# Designing a minibinder for a LIM domain protein

The target was a LIM zinc-binding domain-containing protein from Bilateria.

Target sequence: MGVPICGACRRPIEERVVTALGKHWHVEHFVCAKCEKPFLGHRHYENRGLAYCETHYHQLFGNLCFICNQVCAGDVFTALNKAWCVEHFSCTVCDQKLTQKSKFYEYDEKPVCKKCYEKFPSELRQRLRESHENTMKKPT

Starting binder: GPLSAEERREAMRRFLRRLMNFAGHRAISTSLQRAAEAAYRAGEAALRRLLLEMIEEAEFDSEEEREEAKRALEREMRRFLREVARRQ

The predicted pose of the binder on its target:
Amino acid sequence: MGVPICGACRRPIEERVVTALGKHWHVEHFVCAKCEKPFLGHRHYENRGLAYCETHYHQLFGNLCFICNQVCAGDVFTALNKAWCVEHFSCTVCDQKLTQKSKFYEYDEKPVCKKCYEKFPSELRQRLRESHENTMKKPT
Amino acid sequence: GPLSAEERREAMRRFLRRLMNFAGHRAISTSLQRAAEAAYRAGEAALRRLLLEMIEEAEFDSEEEREEAKRALEREMRRFLREVARRQ
């Protein structure tokens, strides 16, 4: 119930607070675990309880496949905020391989190809569209 | 002055992500990213041409969706070009 305690300096936070990694942080003390640069409100990435900037997240973990948890040997797809080996980027319903030219939809954090998506009940499709639109950033 | 090479690669990655999100959840391969970076070094027009060709070849639900992706390309490319020209 008291004032939040910074996960980095272990002192009370009496100003703006960042809540991340199950802890609270001064804005200036929430930093990339690799380079120690503050995020200052910019997007961070997470792996194993640590935060990383975009550069170092991709440098360290960008080739780690979501499906097999191995470093991808060849080309890597980035989709749904995850990395995928070419061999493991396929429709979760029919297992058809997907490429950068494929239209796919997100369901349960995994891709669904257009053909399988069109077989979903219309109510489910509408909810998935609304969820996607609500999370998409507007360009500025 | 312009961004460093690493900062430019990061900006390119963000640009491609935004473009692909507007084009209906497209995956981005490391090969596509490398091709886009090479095209940008050859010039803005080469980058635009590469990405327009990708949009023309990609699967869309309708031609309206494809045209929206082309509009998004122009919008997001202007954002990217401003970002890489910004003093750091």
């Amino acid at each position: 119930m008291g004032v939040p305690i910074c996960g980095a300096c272990r002192r009370p936070i009496e100003e703006r607070v960042v809540t991340a990694l199950g802890k609270h942080w001064h804005v200036e003390h929430f930093v990339c675990a690799k380079c120690e640069k503050p995020f200052l409100g910019h997007r961070h990435y997470e792996n194993r309880g640590l935060a990383y900037c975009e550069t170092h997240y991709h440098q360290l973990f960008g080739n780690l496949c979501f499906i097999c948890n191995q470093v991808c040997a060849g080309d890597v797809f980035t989709a749904l905020n995850k990395a995928w080996c070419v061999e493991h980027f396929s429709c979760t319903v029919c297992d058809q391989k997907l490429t950068q030219k494929s239209k796919f939809y997100e369901y349960d954090e995994k891709p669904v190809c257009k053909k399988c998506y069109e077989k979903f009940p219309s109510e489910l499709r509408q909810r998935l569209r609304e969820s996607h639109e609500n999370t998409m950033k507007k360009p500025t | 002055g312009p961004l460093s090479a690493e900062e430019r690669r990061e900006a390119m990655r963000r640009f491609l992500r935004r473009l692909m999100n507007f084009a209906g959840h497209r995956a981005i391969s490391t090969s596509l990213q490398r091709a886009a970076e090479a095209a940008y070094r050859a010039g803005e027009a080469a980058l635009r041409r590469l990405l327009l060709e990708m949009i023309e070849e990609a699967e869309f639900d309708s031609e309206e969706e494809r045209e929206e992706a082309k509009r998004a390309l122009e919008r997001e490319m202007r954002r990217f070009l401003r970002e890489v020209a910004r003093r750091q």

Every structure and binding outcome here was predicted by computation rather than measured.

## The central loop and its neighbors

The first design made the changes A23G, R26Y and I28M. Binder Ala23 had grazed target Lys103, Arg26 had rested on target Ser102 and Lys103, and Ile28 had paired backbones with target Thr78. It was predicted to bind far better and became the running best, the base for further designs until bettered. Tyr26 kept the packing without a positive charge beside target Lys103, plausibly easing repulsion. Gly23 and binder His25 gained backbone hydrogen bonds to target His132 and Phe104, respectively. No single change could claim the credit.

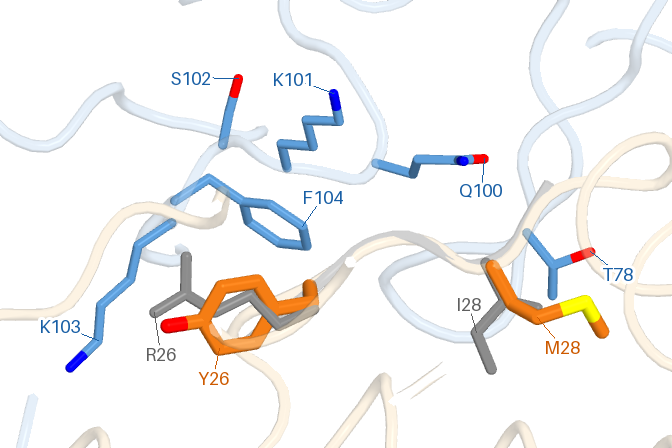
R26Y and I28M near target Thr78, Ser102 and Lys103, with old side chains gray, new ones orange and target residues blue. Throughout, dashed lines are the polar contacts of just the one model drawn; only those that persist from model to model count as bonds in the text.

Next came R13E, S29R and E57D. Binder Arg13 and Glu57 had formed salt bridges with target Glu54 and Lys101, while Ser29 lay against target Phe77. The predicted effect was strongly negative. Arg29 gained a bridge to target Asp75, but losing both earlier bridges probably outweighed it.

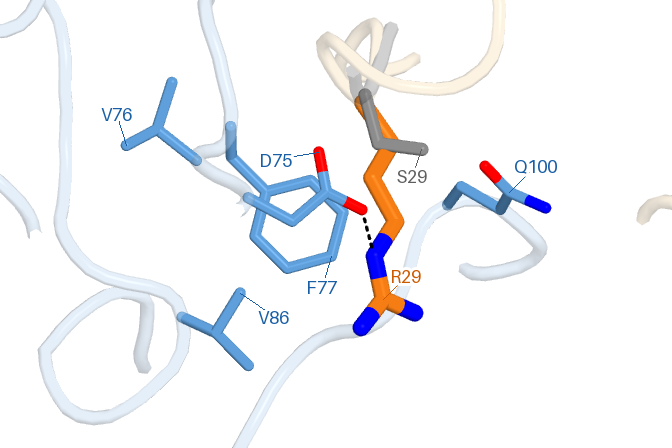
S29R beside target Asp75 and Phe77.

G24N, Y26L and E59N altered a glycine skimming target Phe104 and His132, the tyrosine on target Ser102 and Lys103, and a glutamate bonded to the backbone of target Lys101 and Lys103. This design was far less likely to bind, by the model. It could not be placed reliably, leaving no contacts to explain why.

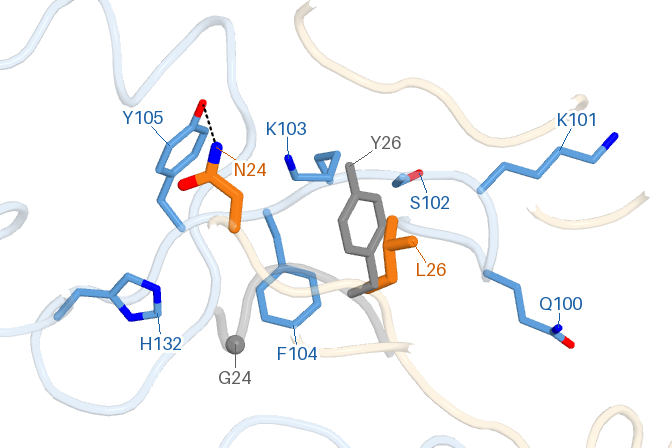
Y26L and G24N near target Ser102, Lys103, Phe104 and His132.

## The first helix and the loop beyond it

Consider R13L, R17D and F60Q. Binder Arg13 had engaged target Glu54 and His58, Arg17 had hydrogen-bonded to target Tyr45, and Phe60's backbone to target Lys114. The result was a poorer predicted binder. Asp17 turned repulsion from target Arg43 into a salt bridge and Gln60 kept the backbone bond, but Leu13 made only glancing contact, perhaps the greater cost.

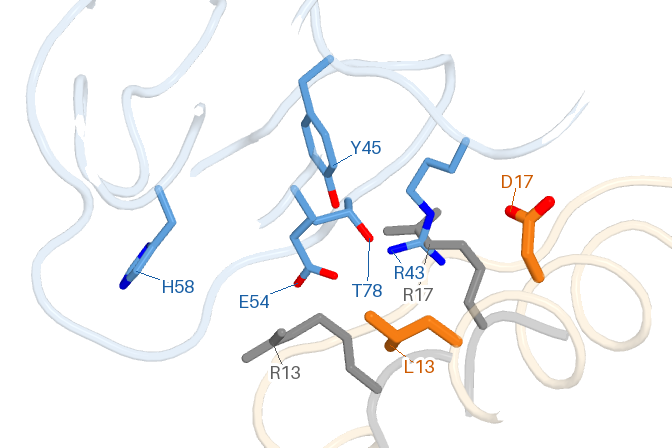
R17D and R13L among target Arg43, Tyr45, Glu54 and His58.

Before E10D, H25S and A58G, binder Glu10 had brushed target Thr55, His25 had nestled among target Lys103, Tyr105 and His132, and Ala58 had touched target Lys101. Together the changes were predicted to weaken binding. Ser25 still paired backbones with target Phe104, but the smaller residues gave up packing, a likely reason.

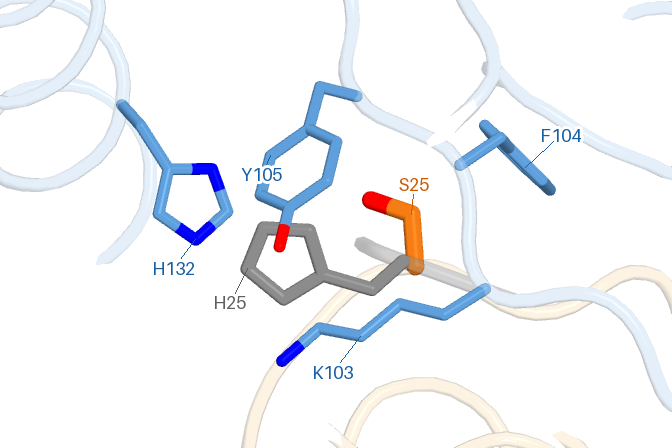
H25S with target Lys103, Phe104, Tyr105 and His132.

M20R, H25L and A27V replaced that same histidine, a methionine on target Gln100, and an alanine against target Phe77 and Phe89. The design was predicted to bind far worse. The binder shifted, Val27 touched more of the target, and Leu25 lost the hydrogen bonds to target Phe104. Extra bulk may have displaced the loop.

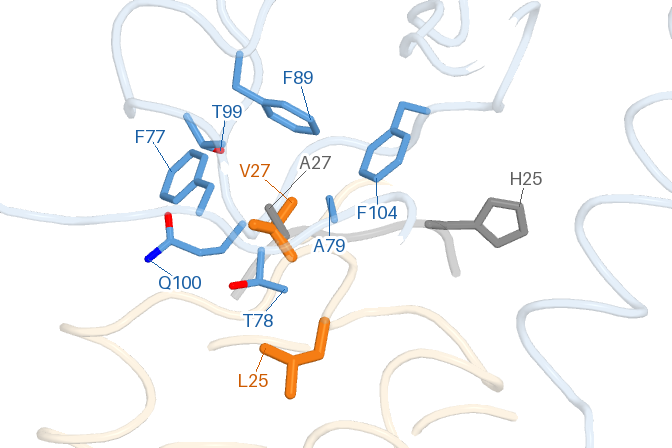
A27V and H25L near target Phe77, Phe89, Gln100 and Phe104.

## The target's lysines

Then came G23T, E57Q and D61F. Binder Gly23 had bonded to target His132, Glu57 had paired with target Lys101, and Asp61 had bridged target Lys103 and Lys114. By the model, binding became much less likely. Gln57 managed a hydrogen bond, but Thr23 lost its bond and Phe61 found no lasting partner. The lysines apparently favored negative charge.

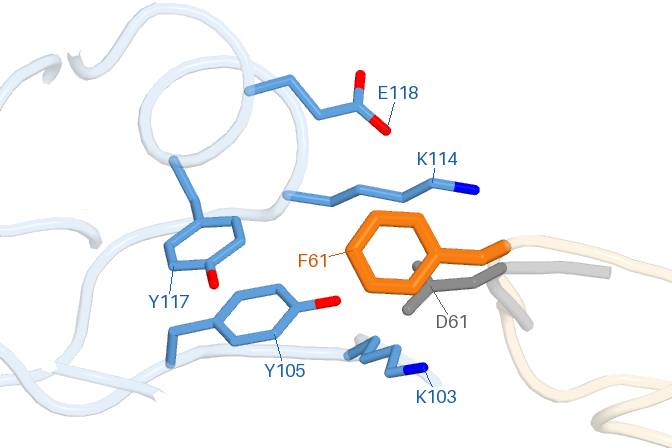
D61F facing target Lys103, Tyr105 and Lys114.

Y26F, D61S and E65K each changed a binder residue touching target Lys103, the tyrosine through packing and the acids through salt bridges. This was a far poorer predicted binder. No dependable arrangement emerged, though removing acids and adding a positive charge near that lysine would be expected to hurt.

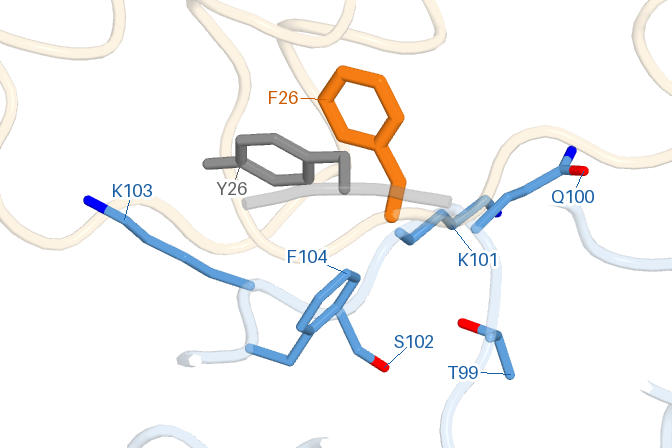
Y26F, overlaid on the earlier design's pose, near target Ser102 and Lys103.

## The target's strand and the binder's helices

In M20E, N21L and T30G, the methionine had touched target Gln100, the asparagine had no regular partner, and the threonine had hydrogen-bonded to target Asp75 and Val76. The predicted effect was large and negative. The binder's position became uncertain, so the cause was unclear, but glycine lacks threonine's hydroxyl and can loosen a helix.

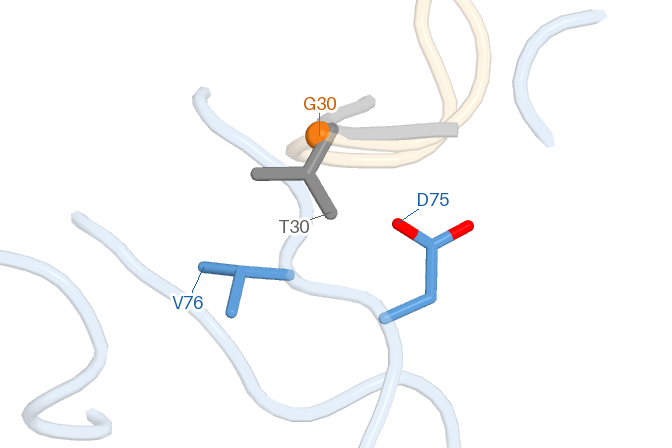
T30G, overlaid on the earlier design's pose, beside target Asp75 and Val76.

Another design combined E10K, R14K and E59N. Binder Glu10 and Arg14 had only skimmed target Thr55 and Glu54, whereas Glu59 had held target Lys101 and Lys103. It was predicted to bind worse. Asn59 kept the backbone pairing with target Lys101 but released Lys103, suggesting that glutamate's reach or charge mattered.

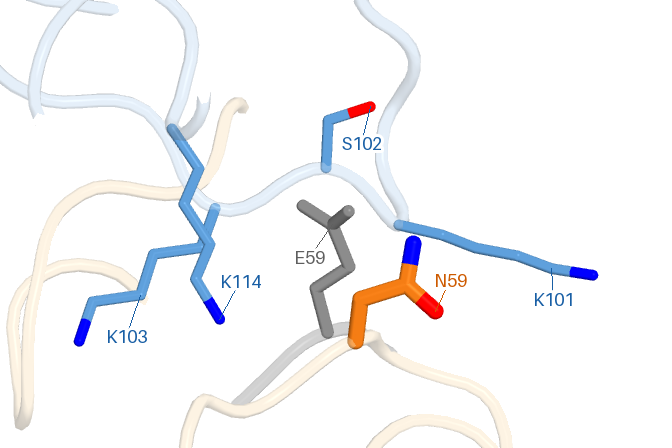
E59N alongside target Lys101, Ser102 and Lys103.

What about G24A, S29A and E57D? Binder Gly24 had lightly met target Phe104 and His132, Ser29 had leaned on target Phe77, and Glu57 had bridged to target Lys101. The changes were predicted to weaken binding. Ala24 reached target Lys103 and Ala29 kept its packing, but the shorter Asp57 lost the salt bridge, which may have contributed.

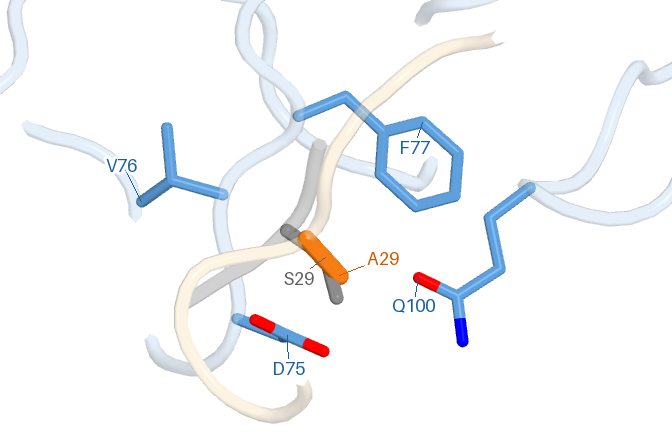
S29A near target Phe77 and Gln100.

A58M, A69F and R79E followed. Binder Ala58 had sat against target Lys101, while Ala69 and Arg79, in the binder's fourth helix, had no persistent target contact. The predicted effect was positive, and all three changes joined the running best. Met58 still lay on target Lys101, perhaps covering more of its hydrocarbon stem, and Phe69 and Glu79 stayed off the interface. The contacts did not clearly explain the gain.

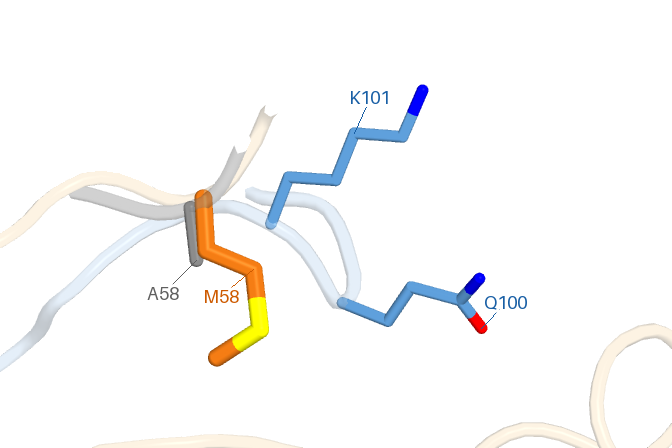
A58M beside target Gln100 and Lys101.

## The binder loops around target Lys103

G23A, Y26R and M28V changed the binder residues that met target His132, Lys103 and Thr78, respectively. The model made this design less likely to bind. Val28 preserved the backbone pairing, but Ala23 lost its hydrogen bond and Arg26 again put positive charge beside target Lys103. Either could have been responsible.

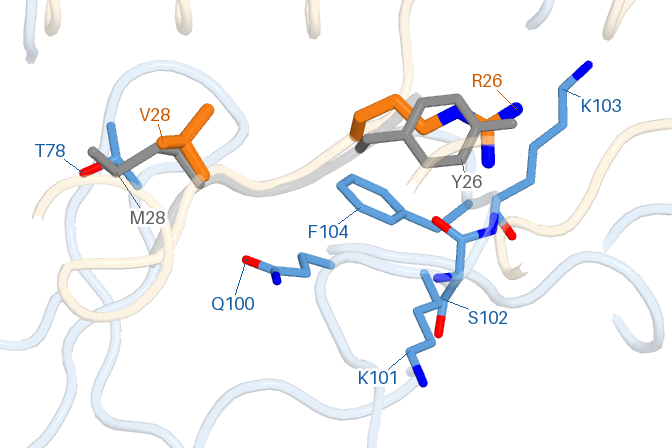
Y26R and M28V with target Thr78, Ser102 and Lys103.

With Y26K, M28P and M58L, the contacts at stake were packing against target Ser102 and Lys103, the backbone bond to target Thr78, and packing against target Lys101. These changes were predicted to weaken binding greatly. The model settled on no trustworthy placement. Charge repulsion was one suspect, and another was proline, which restricts the backbone and lacks an amide hydrogen.

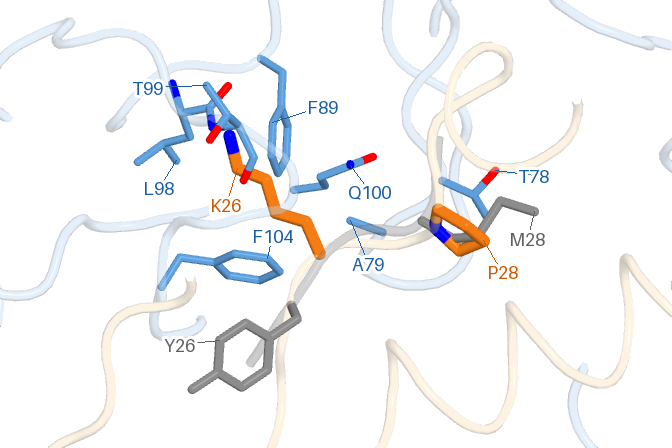
Y26K and M28P, overlaid on the earlier design's pose, near target Thr78, Gln100 and Phe104.

Y26V, E57D and E65D replaced the tyrosine on target Ser102 and Lys103 and shortened the acids paired with target Lys101 and Lys103. Out came a much poorer predicted binder. Val26 moved onto target Phe77 and Phe89, and binder Ala27 paired with target Thr78, suggesting that the loop had slipped by one residue. Asp57 kept its bridge this time, but Asp65 lost contact.

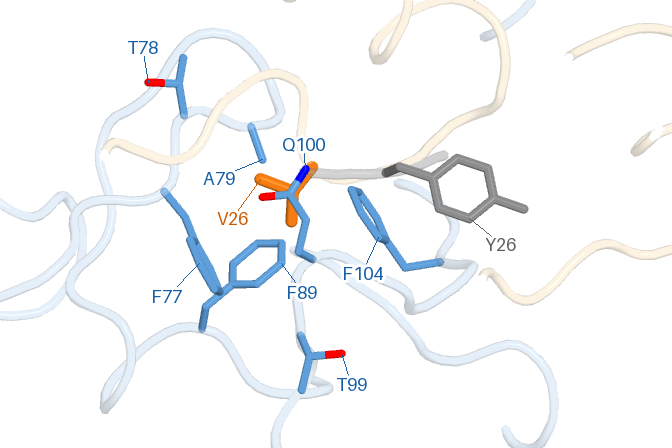
Y26V among target Phe77, Phe89 and Gln100.

Take L32Q, F60M and D61S. Binder Leu32 and Phe60 had grazed target Gln100 and Lys114, while Asp61 had linked target Lys103, Tyr105 and Lys114. The predicted effect was negative. Gln32 settled against target Gln100 and Met60 had no stable contact. Ser61 offered only a hydrogen bond to target Lys103, probably a weak substitute for the salt bridges.

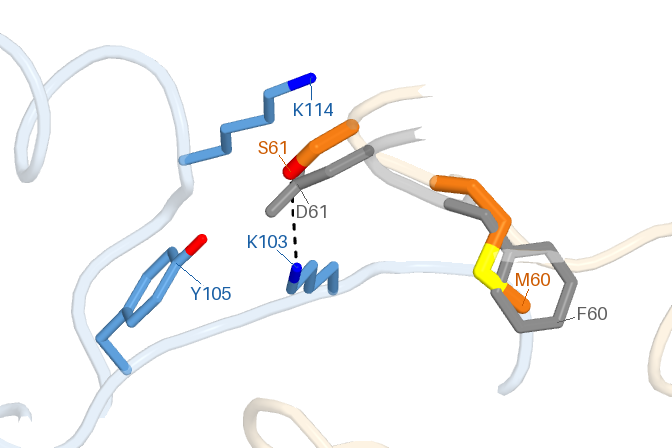
D61S and F60M facing target Lys103, Tyr105 and Lys114.

## The whole interface

The best design overall carried A23G, R26Y, I28M, A58M, A69F and R79E. It was predicted to bind far better than the start, with a confidently modelled interface.

Final binder: GPLSAEERREAMRRFLRRLMNFGGHYAMSTSLQRAAEAAYRAGEAALRRLLLEMIEEMEFDSEEEREEFKRALEREMREFLREVARRQ

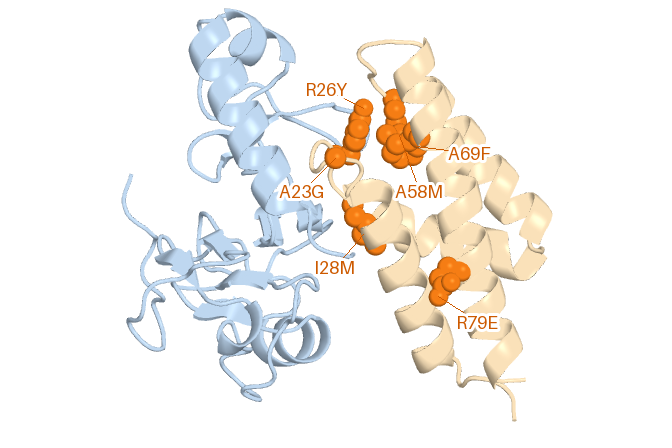
The final complex, with the target pale blue, the binder pale orange and side chains that differ from the start as orange spheres.

So what did this target want? Since changes always came in groups, the preferences at single positions remained inferences.

The predictions favored a binder loop laid along the target's strand, with small Ala27 against target Phe77 and Phe89, a backbone at position 28 free to pair with target Thr78, and hydroxyl-bearing Thr30 and Ser31 bonded to target Asp75. Earlier in that loop they favored flexible Gly23, His25 bonded to target Phe104, and neutral, aromatic Tyr26 beside target Lys103.

They also favored acids facing the target's lysines: binder Glu57 at Lys101, Asp61 at Lys103 and Lys114, and Glu59 and Glu65 at Lys103, with Met58 packed alongside. On the binder's first helix, long, positive Arg13 and Arg17 suited the patch formed by target Tyr45, Glu54 and His58.

Predicted binding suffered in designs that shortened or removed those acids, put positive charge near target Lys103, replaced binder His25 or Tyr26, enlarged binder Gly24 or Ala27, or placed proline at binder position 28 or glycine at 30.